# Nanobody variants against a DUF4440 domain-containing protein

Target, a DUF4440 domain-containing protein from Actinomycetes: MTFTPSDEDITSVLDWFARWDALCAERDLEALADMAMFPVNAVTDGSAESWDRERFLRDFGAALGDGGLELRSTRSPLFLSADLVFVVTDAEFGSGAEAGSMRYGDLLVRKDGRWLYQTMAQGGW

Starting nanobody, numbered sequentially along the chain: QVQLQESGGGLVQAGGSLRLSCAASGNTYAMLMMGWYRQAPGKEREFVAAIMLRPFTKYADSVKGRFTISRDNAKNTVYLQMNSLKPEDTAVYYCASKRDKYWGQGTQVTVSS

In silico complex, binder last:
């Protein structure tokens, strides 16, 4: 049975990502972890792992680095059900000769009225 | 054109630590999808670790828990912290830009018994 999200459902997901992006820019790792359902899955080409909170704080933090990235992200939610959404992100960066883009996906689960990060996916490795 | 320069290799006793660096130039965003590979004499080059735009990491099973990949976006540099080194970690370590298909020249890591 196909679920058709309302404008409010879509906005809730986009608002969640706006907050996520702001916290990434601040490197507020504890706040980011509070937006996740552990274990978090990390999925790429030929590999899947489950991360507990401790690993997330260490390895997600290491991957964010200590300098800012300027990304222009467009999020396209695909609701699998009222409380399960897969979101495709098209991230654009740079300009002119350095312009580029990358695509990745995230699975969010809504529990007790809150969207929670459950799976991060990026291919090409 | 992206150029990758590894540094930080050397000789270390088993149980020791080294930190490798891979400095990228020629593209401000080269470090967004970077990884480390290694090749021991007579063996095929094997995957070690990767760091991606989605800020998560991937590790080969043989190094998981001992190696940590990270990046410094302002310096356009990726690091590989290698702890609890074993003689089996002896190899030339190469950094690679997967998206742009560039490789560094490699840096030798030798772990003595």
């Amino acid at each position: 049975m196909t679920f058709t999200p309302s404008d409010e459902d879509i906005t809730s997901v986009l608002d969640w990502f706006a907050r996520w992006d702001a916290l990434c820019a601040e490197r507020d790792l504890e706040a980011l972890a509070d937006m996740a359902m552990f274990p978090v899955n990390a999925v790429t080409d030929g590999s899947a792992e489950s991360w507990d909170r401790e690993r997330f704080l260490r390895d997600f933090g290491a991957a964010l680095g200590d300098g800012g990235l300027e990304l222009r992200s467009t999020r396209s939610p695909l609701f699998l059900s009222a409380d399960l959404v897969f979101v495709v992100t098209d991230a654009e960066f740079g300009s002119g000769a350095e312009a580029g883009s990358m695509r990745y996906g995230d699975l969010l689960v809504r529990k007790d009225g809150r969207w929670l990060y459950q799976t991060m996916a990026q291919g090409g490795w | 054109q992206v150029q990758l320069q590894e540094s930080g290799g050397g000789l270390v006793q088993a149980g020791g630590s080294l930190r490798l660096s891979c400095a990228a130039s020629g593209n401000t965003y080269a470090m967004l999808m970077m990884g480390w590979y290694r090749q021991a004499p007579g063996k095929e080059r094997e995957f070690v670790a990767a760091i991606m735009l989605r800020p998560f990491t991937k590790y080969a099973d043989s190094v998981k828990g001992r190696f940590t990949i990270s990046r410094d976006n302002a310096k356009n540099t990726v690091y590989l912290q290698m702890n609890s080194l074993k003689p089996e970690d002896t190899a030339v370590y190469y950094c690679a830009s997967k998206r742009d298909k560039y490789w560094g020249q490699g840096t030798q890591v030798t772990v003595s018994s």

All structures and effects on binding described here are computed predictions, not measurements.

## p.Leu32Phe/p.Gly35Asp

What happens when the starting nanobody, the first reference, takes an aromatic ring and an acid in CDR1?

Result: The pair is predicted to destabilize the complex. Binder Leu32 rests against target Leu69, Phe93 and Met102, whereas Phe32 misses the methionine. Binder position 35 only grazes target Trp125, as glycine or aspartate. A poorer hydrophobic fit or a badly placed charge could be responsible.

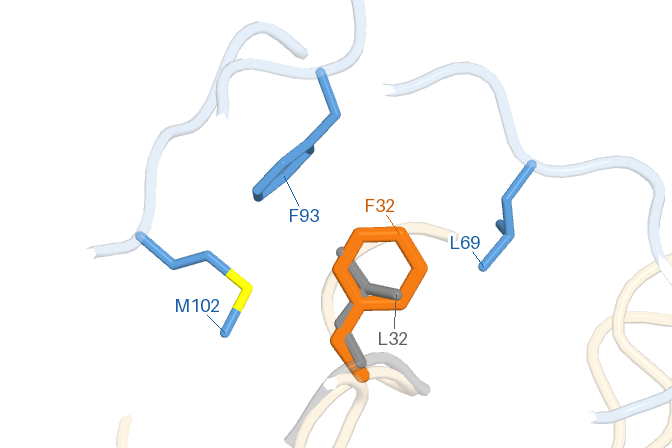
The p.Leu32Phe change beside target Leu69, Phe93 and Met102, with the old side chain gray, the new one orange and target residues blue. Only one of the repeated predictions is pictured each time, with dashes for its possible hydrogen bonds; the text goes by what most predictions agree on, which may be fewer bonds.

## p.Met34Leu

Does it matter which hydrophobic side chain occupies position 34 in CDR1?

Result: Predicted stability is essentially unchanged, and the reference stays. Binder Met34 only brushes target Trp125, and leucine makes no consistent contact, so there is probably little to lose here.

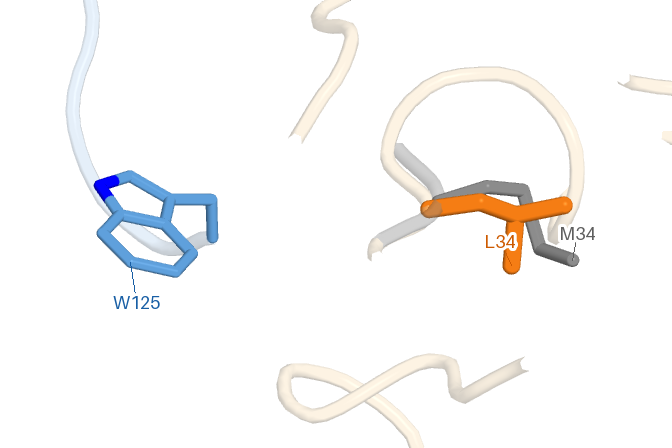
The p.Met34Leu change, shown with target Trp125.

## p.Met34Lys/p.Arg99Tyr

What follows from adding a positive charge to CDR1 and removing one from CDR3?

Result: Together these changes are predicted to destabilize the complex. Binder Arg99 lies against target Phe93 and Met102, contacts that tyrosine gives up, while Lys34 stays marginal. Binder Leu32 and Met33 also lose target Met102, suggesting a loosened hydrophobic patch.

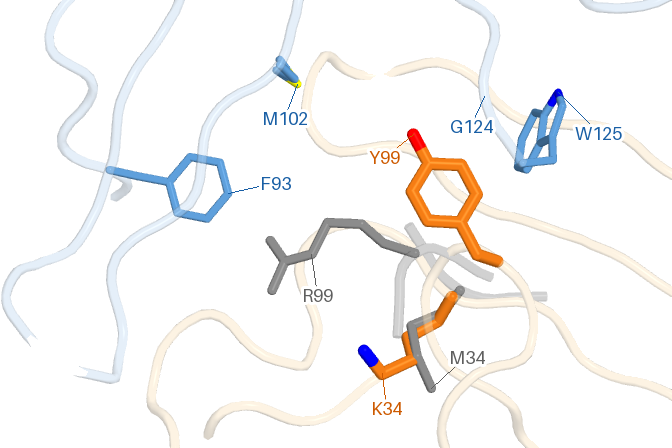
The p.Met34Lys/p.Arg99Tyr changes with target Phe93, Met102, Gly124 and Trp125.

## p.Arg54Tyr

How does the complex respond to tyrosine in place of this CDR2 arginine?

Result: The change is predicted to be about neutral and is not kept. Binder Arg54 forms a salt bridge with target Asp106 and a hydrogen bond with target Tyr117. Tyrosine loses both and lies against target Leu64 and Leu71, while the backbone bond to target Gln122 survives. Hydrophobic contact may compensate for the lost polar bonds.

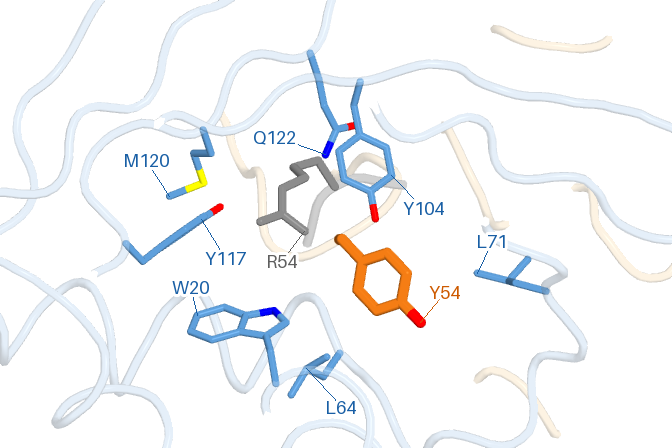
The p.Arg54Tyr change among target Leu64, Leu71, Tyr104, Tyr117 and Gln122.

## p.Leu32Tyr/p.Pro55Leu

What do larger side chains at these CDR1 and CDR2 positions do?

Result: The variant is predicted to destabilize the complex. Binder Tyr32 reaches target Leu71 and bonds to the backbone of target Glu70, but leaves Met102. Binder Leu55 keeps proline's partners, target Phe60, Ala63 and Leu64. Elsewhere, binder Thr28 loses its hydrogen bonds to target Glu98, so CDR1 may sit less well.

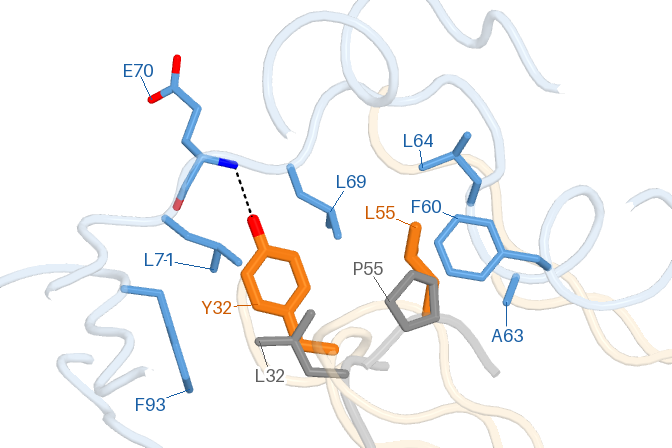
The p.Leu32Tyr/p.Pro55Leu changes with target Phe60, Ala63, Leu64, Glu70, Leu71 and Phe93.

## p.Thr28Ala/p.Tyr29His/p.Lys58Leu

What is the effect of replacing two hydroxyl-bearing CDR1 residues and a CDR2 lysine?

Result: The prediction is a less stable complex. Binder Ala28 lacks threonine's hydrogen bonds to target Glu98. Binder His29 still meets target Phe93 but loses tyrosine's bond to the target Gly94 backbone, and binder Leu58 retains target Thr44 without Ser47. Each change removes something, so none can be singled out.

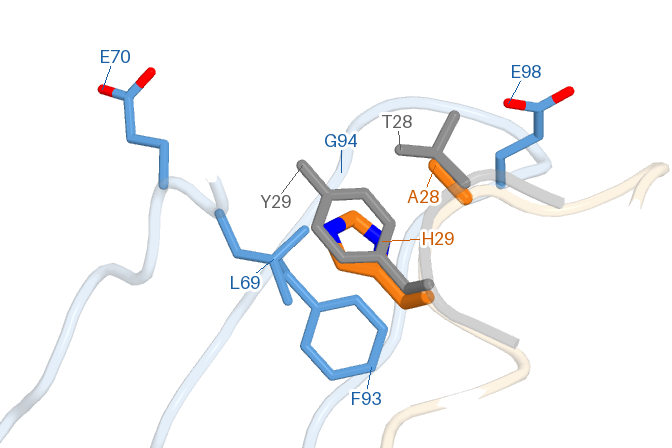
The p.Thr28Ala/p.Tyr29His changes near target Phe93, Gly94 and Glu98.

## p.Tyr29Leu/p.Leu53Tyr/p.Lys58Ser

What if tyrosine and leucine trade places between CDR1 and CDR2, while Lys58 becomes serine?

Result: This combination is predicted to destabilize the complex strongly. Binder Leu29 cannot bond to target Gly94 as tyrosine does. Binder Tyr53 gains target Leu69 but loses Tyr104 and the backbone bond to target Gln122, perhaps because its ring needs more room. Binder Ser58 scarcely reaches target Ser47.

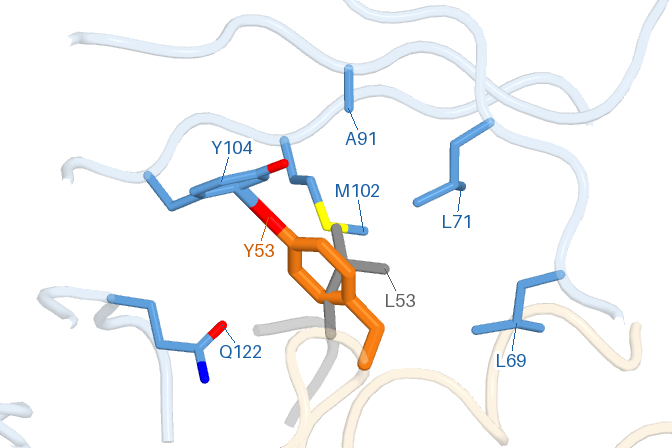
The p.Leu53Tyr change with target Leu69, Leu71, Met102, Tyr104 and Gln122.

## p.Pro55Ile/p.Thr57Ile

How do two isoleucines fare in CDR2?

Result: They are predicted to destabilize the complex. Binder Ile55 keeps target Phe60 but moves from Ala63 and Leu64 toward Met120 and Gln122. Binder Ile57 meets target Asp59, Ala62 and Ala63, where threonine makes only faint contact. Despite these additions, losing proline's constraint may unsettle the loop.

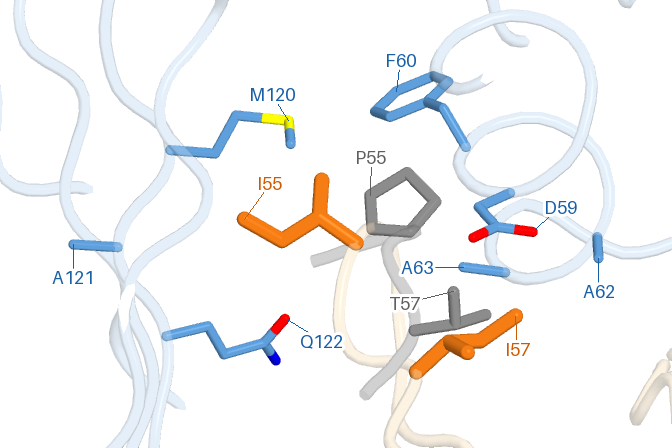
The p.Pro55Ile/p.Thr57Ile changes beside target Asp59, Phe60, Ala63, Met120 and Gln122.

## p.Gly35Leu

What does a hydrophobic side chain do at this CDR1 glycine?

Result: No appreciable change in stability is predicted, so the reference stands. Binder Leu35 reaches target Trp125, which glycine only skims. However, binder Leu53 loses target Leu71 and binder Arg99 loses target Phe93, possibly cancelling the gain.

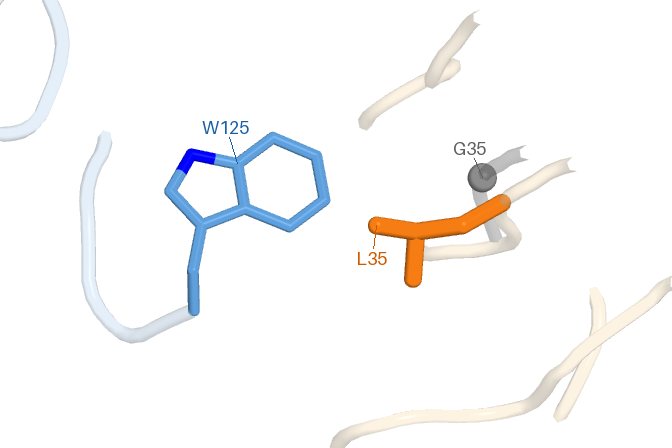
The p.Gly35Leu change next to target Trp125.

## p.Met33Ser/p.Arg99Tyr

What happens with a small polar residue in CDR1 and an aromatic one in CDR3?

Result: These changes are predicted to destabilize the complex. Binder Met33 spans target Met102, Gly124 and Trp125, but serine reaches only the tryptophan. Binder Tyr99 holds target Met102 and lets go of Phe93. Both changes plausibly thin the cover over this hydrophobic surface.

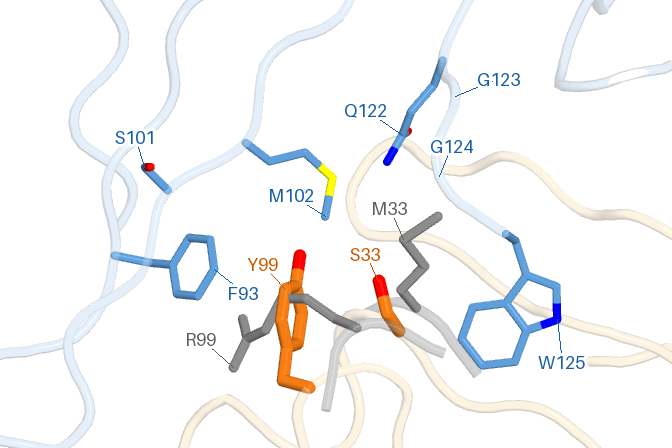
The p.Met33Ser/p.Arg99Tyr changes with target Phe93, Met102, Gly124 and Trp125.

## p.Tyr29Asp/p.Tyr59Leu

What comes of replacing a tyrosine in each of CDR1 and CDR2?

Result: Predicted stability falls. Binder Asp29 hardly meets target Phe93 and loses the bond to target Gly94, and neighboring binder Thr28 releases target Glu98. Binder position 59 is peripheral with either residue, making the lost ring at 29 the likelier cause.

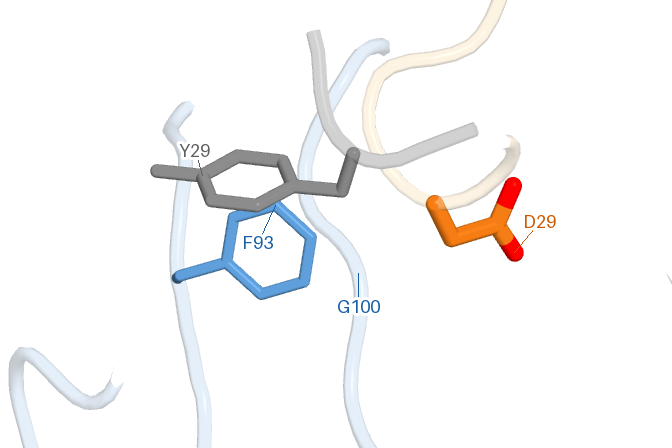
The p.Tyr29Asp change near target Phe93 and Gly100, with the old binder laid onto the new pose.

## p.Ala50Tyr/p.Phe56Asn

What if CDR2 gains an aromatic ring at one position and loses one at another?

Result: The pair is predicted to stabilize the complex and becomes the reference. Binder Tyr50 keeps alanine's contact with target Trp125 and adds a hydrogen bond to target Thr44. Binder Asn56 gives up phenylalanine's contacts with target Ala42, Thr44 and Trp51, but keeps Met120 and bonds to the target Val43 backbone. Binder Tyr37 also gains a bond to target Trp125. This strand seems to suit polar partners, though neither change is tested alone.

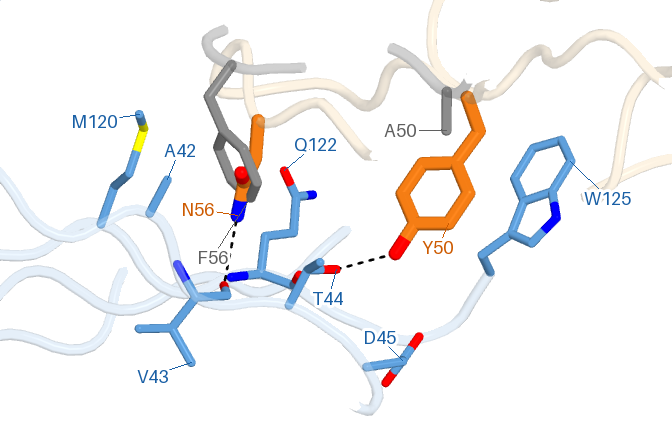
The p.Ala50Tyr/p.Phe56Asn changes with target Ala42, Val43, Thr44, Met120 and Trp125.

## p.Met33Trp/p.Tyr50Asp

How does the new reference respond to tryptophan in CDR1 and aspartate in CDR2?

Result: The variant is predicted to destabilize the complex. Binder Asp50 loses both of tyrosine's partners, target Thr44 and Trp125. Binder Trp33 touches target Trp125 but no longer Met102, and binder Tyr37 separates from target Trp125. The hydrophobic cradle around that tryptophan appears to open.

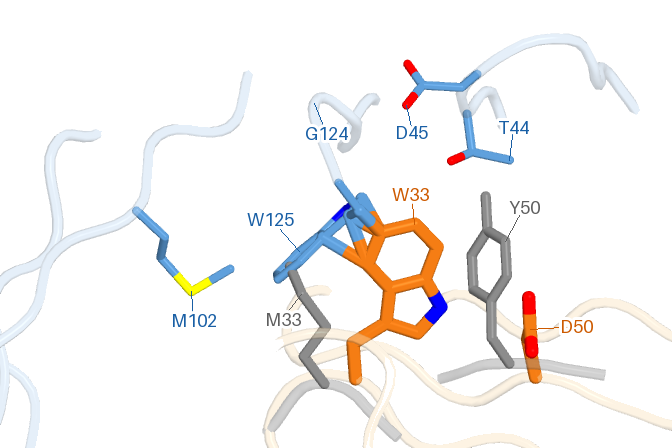
The p.Met33Trp/p.Tyr50Asp changes with target Thr44, Met102 and Trp125.

## p.Met33Val/p.Pro55Met/p.Asn56Tyr

What does shortening residue 33 in CDR1 while enlarging two CDR2 residues do?

Result: A much less stable complex is predicted. Binder Val33 falls short of target Met102, and binder Met55 trades target Ala63 and Leu64 for Tyr117 and Met120. Binder Tyr56 recovers the earlier phenylalanine's contacts but forfeits the bond to target Val43. Binder Tyr50 also loses its bond to target Thr44, hinting that the added bulk displaces polar contacts.

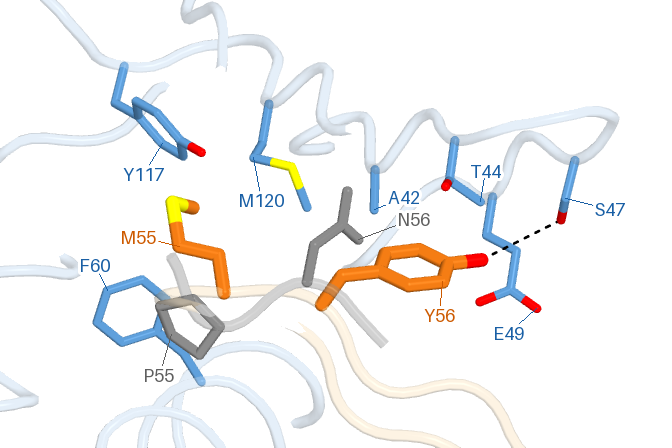
The p.Pro55Met/p.Asn56Tyr changes among target Ala42, Thr44, Phe60, Tyr117 and Met120.

## p.Thr57Pro

What is the effect of a second proline in CDR2?

Result: This single change is predicted to stabilize the complex and is carried into the reference. Binder Pro57 settles against target Trp51 and Ala63, which threonine only brushes. Neighboring binder Asn56 gains contact with target Ala42 and a bond to the target Met120 backbone. Proline probably both fills a nonpolar gap and holds the loop in a suitable shape.

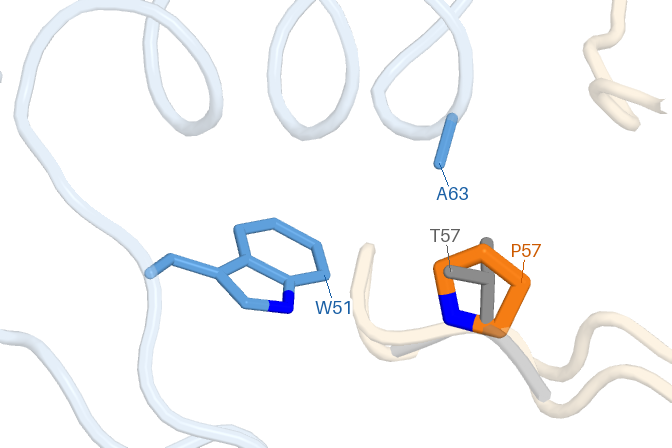
The p.Thr57Pro change beside target Trp51 and Ala63.

## p.Met34Ala/p.Arg54Gln/p.Ala96Ile

What happens with one change in each CDR, including removal of the charge at 54?

Result: Together they are predicted to stabilize the complex, and all three enter the reference. Binder Gln54 replaces arginine's salt bridge to target Asp106 with a hydrogen bond, and bonds to the backbones of target Gly105, Ala121 and Gln122. An amide both donates and accepts hydrogen bonds, which may suit these strands. Binder Ile96 meets target Trp125 more fully than alanine does, while binder Ala34 remains marginal. The gain cannot be assigned to any one change.

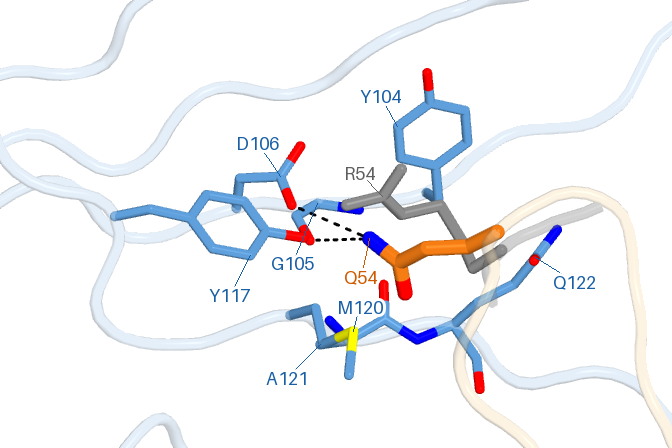
The p.Arg54Gln change with target Tyr104, Gly105, Asp106, Ala121 and Gln122.

## p.Tyr29Asp/p.Pro55Val

How does this reference take an acid in CDR1 and valine in CDR2?

Result: The pair is predicted to destabilize the complex markedly. Binder Tyr29 now touches target Leu69, Phe93, Gly94 and Glu98. Aspartate keeps only Phe93 and puts a negative charge near Glu98, where repulsion is likely. Binder Val55 retains proline's partners, so contacts do not explain any cost at that position.

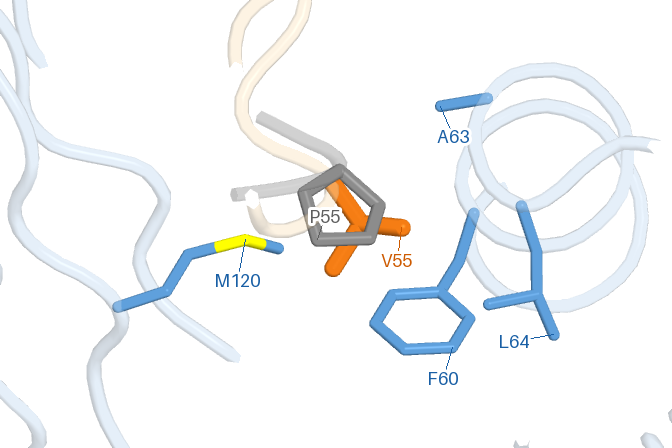
The p.Pro55Val change with target Phe60, Ala63, Leu64 and Met120.

## p.Tyr29Ile/p.Leu32Asp/p.Gly35Ala

What follows when all three changes fall within CDR1?

Result: Predicted stability drops sharply. Binder Ile29 loses target Leu69 and the bond to target Gly94. Binder Asp32 keeps target Phe93 but loses Leu69 and Met102, and a charge is probably costly on this nonpolar patch. Binder Ala35 gains contact with target Trp125, apparently too little to compensate.

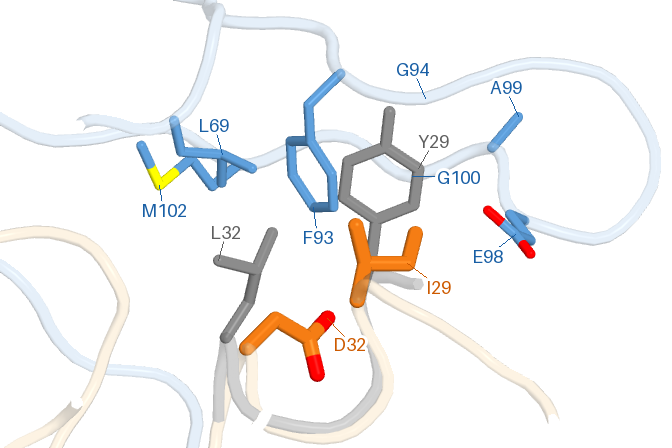
The p.Tyr29Ile/p.Leu32Asp changes with target Leu69, Phe93, Gly94, Glu98 and Met102.

## p.Tyr29Ile/p.Pro55Ser/p.Lys58His

What does isoleucine at 29 do alongside serine and histidine in CDR2?

Result: The variant is predicted to destabilize the complex severely. Binder Ile29 again lacks the bond to target Gly94, and binder Ser55 keeps target Phe60 but not Ala63 or Leu64. Binder His58 retains target Thr44 while losing lysine's contact with target Ser47 and bond to the target Asp45 backbone. Both loops appear to lose their hold.

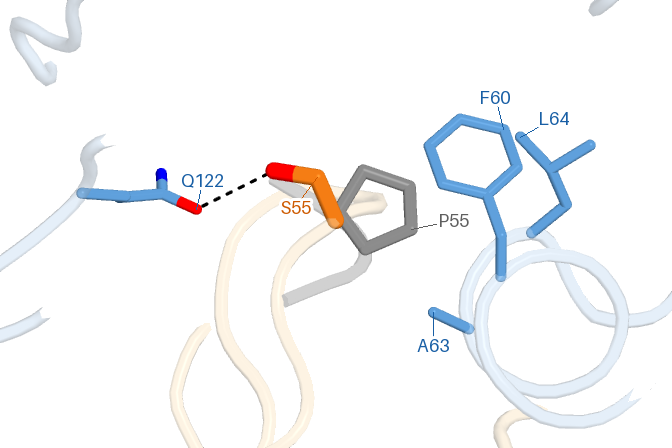
The p.Pro55Ser change near target Phe60, Ala63, Leu64 and Gln122.

## What does this target want from a binder?

The best design carries p.Met34Ala/p.Ala50Tyr/p.Arg54Gln/p.Phe56Asn/p.Thr57Pro/p.Ala96Ile and is predicted to form a far more stable complex than the starting nanobody.

Its sequence is: QVQLQESGGGLVQAGGSLRLSCAASGNTYAMLMAGWYRQAPGKEREFVAYIMLQPNPKYADSVKGRFTISRDNAKNTVYLQMNSLKPEDTAVYYCISKRDKYWGQGTQVTVSS

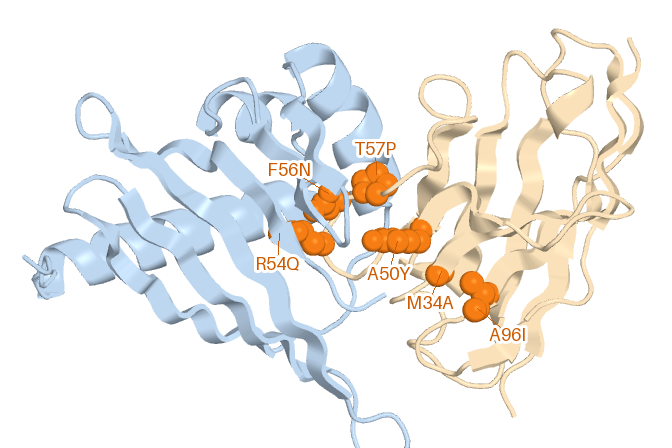
The whole final complex, with the target pale blue, the binder pale orange and side chains that differ from the start as orange spheres.

The predictions favor hydrophobic cover for target Leu69, Leu71, Phe93 and Met102, supplied by binder Tyr29, Leu32, Met33 and Leu53. Binder Thr28 and Tyr29 add hydrogen bonds to target Glu98 and Gly94. Around target Trp125, they favor binder Met33, Tyr37, Tyr50 and Ile96.

In CDR2, the favored pattern combines amides with prolines. Binder Gln54 and Asn56 bond to the target's strand backbones, and Tyr50 and Lys58 to target Thr44 and Asp45. Binder Pro55 and Pro57 fit against target Phe60, Ala63, Leu64 and Trp51. Of the retained changes, only Pro57 shows its predicted benefit alone.

The predictions argue against acids at binder positions 29, 32, 35 and 50, aromatic rings at 32, 33, 53 and 99, and replacing Tyr29, Met33 or Pro55, although all of these are tested only in combinations. Extra contact alone is not enough: the favored designs add it while keeping CDR1's hydrogen bonds and its cover over the target's hydrophobic patch.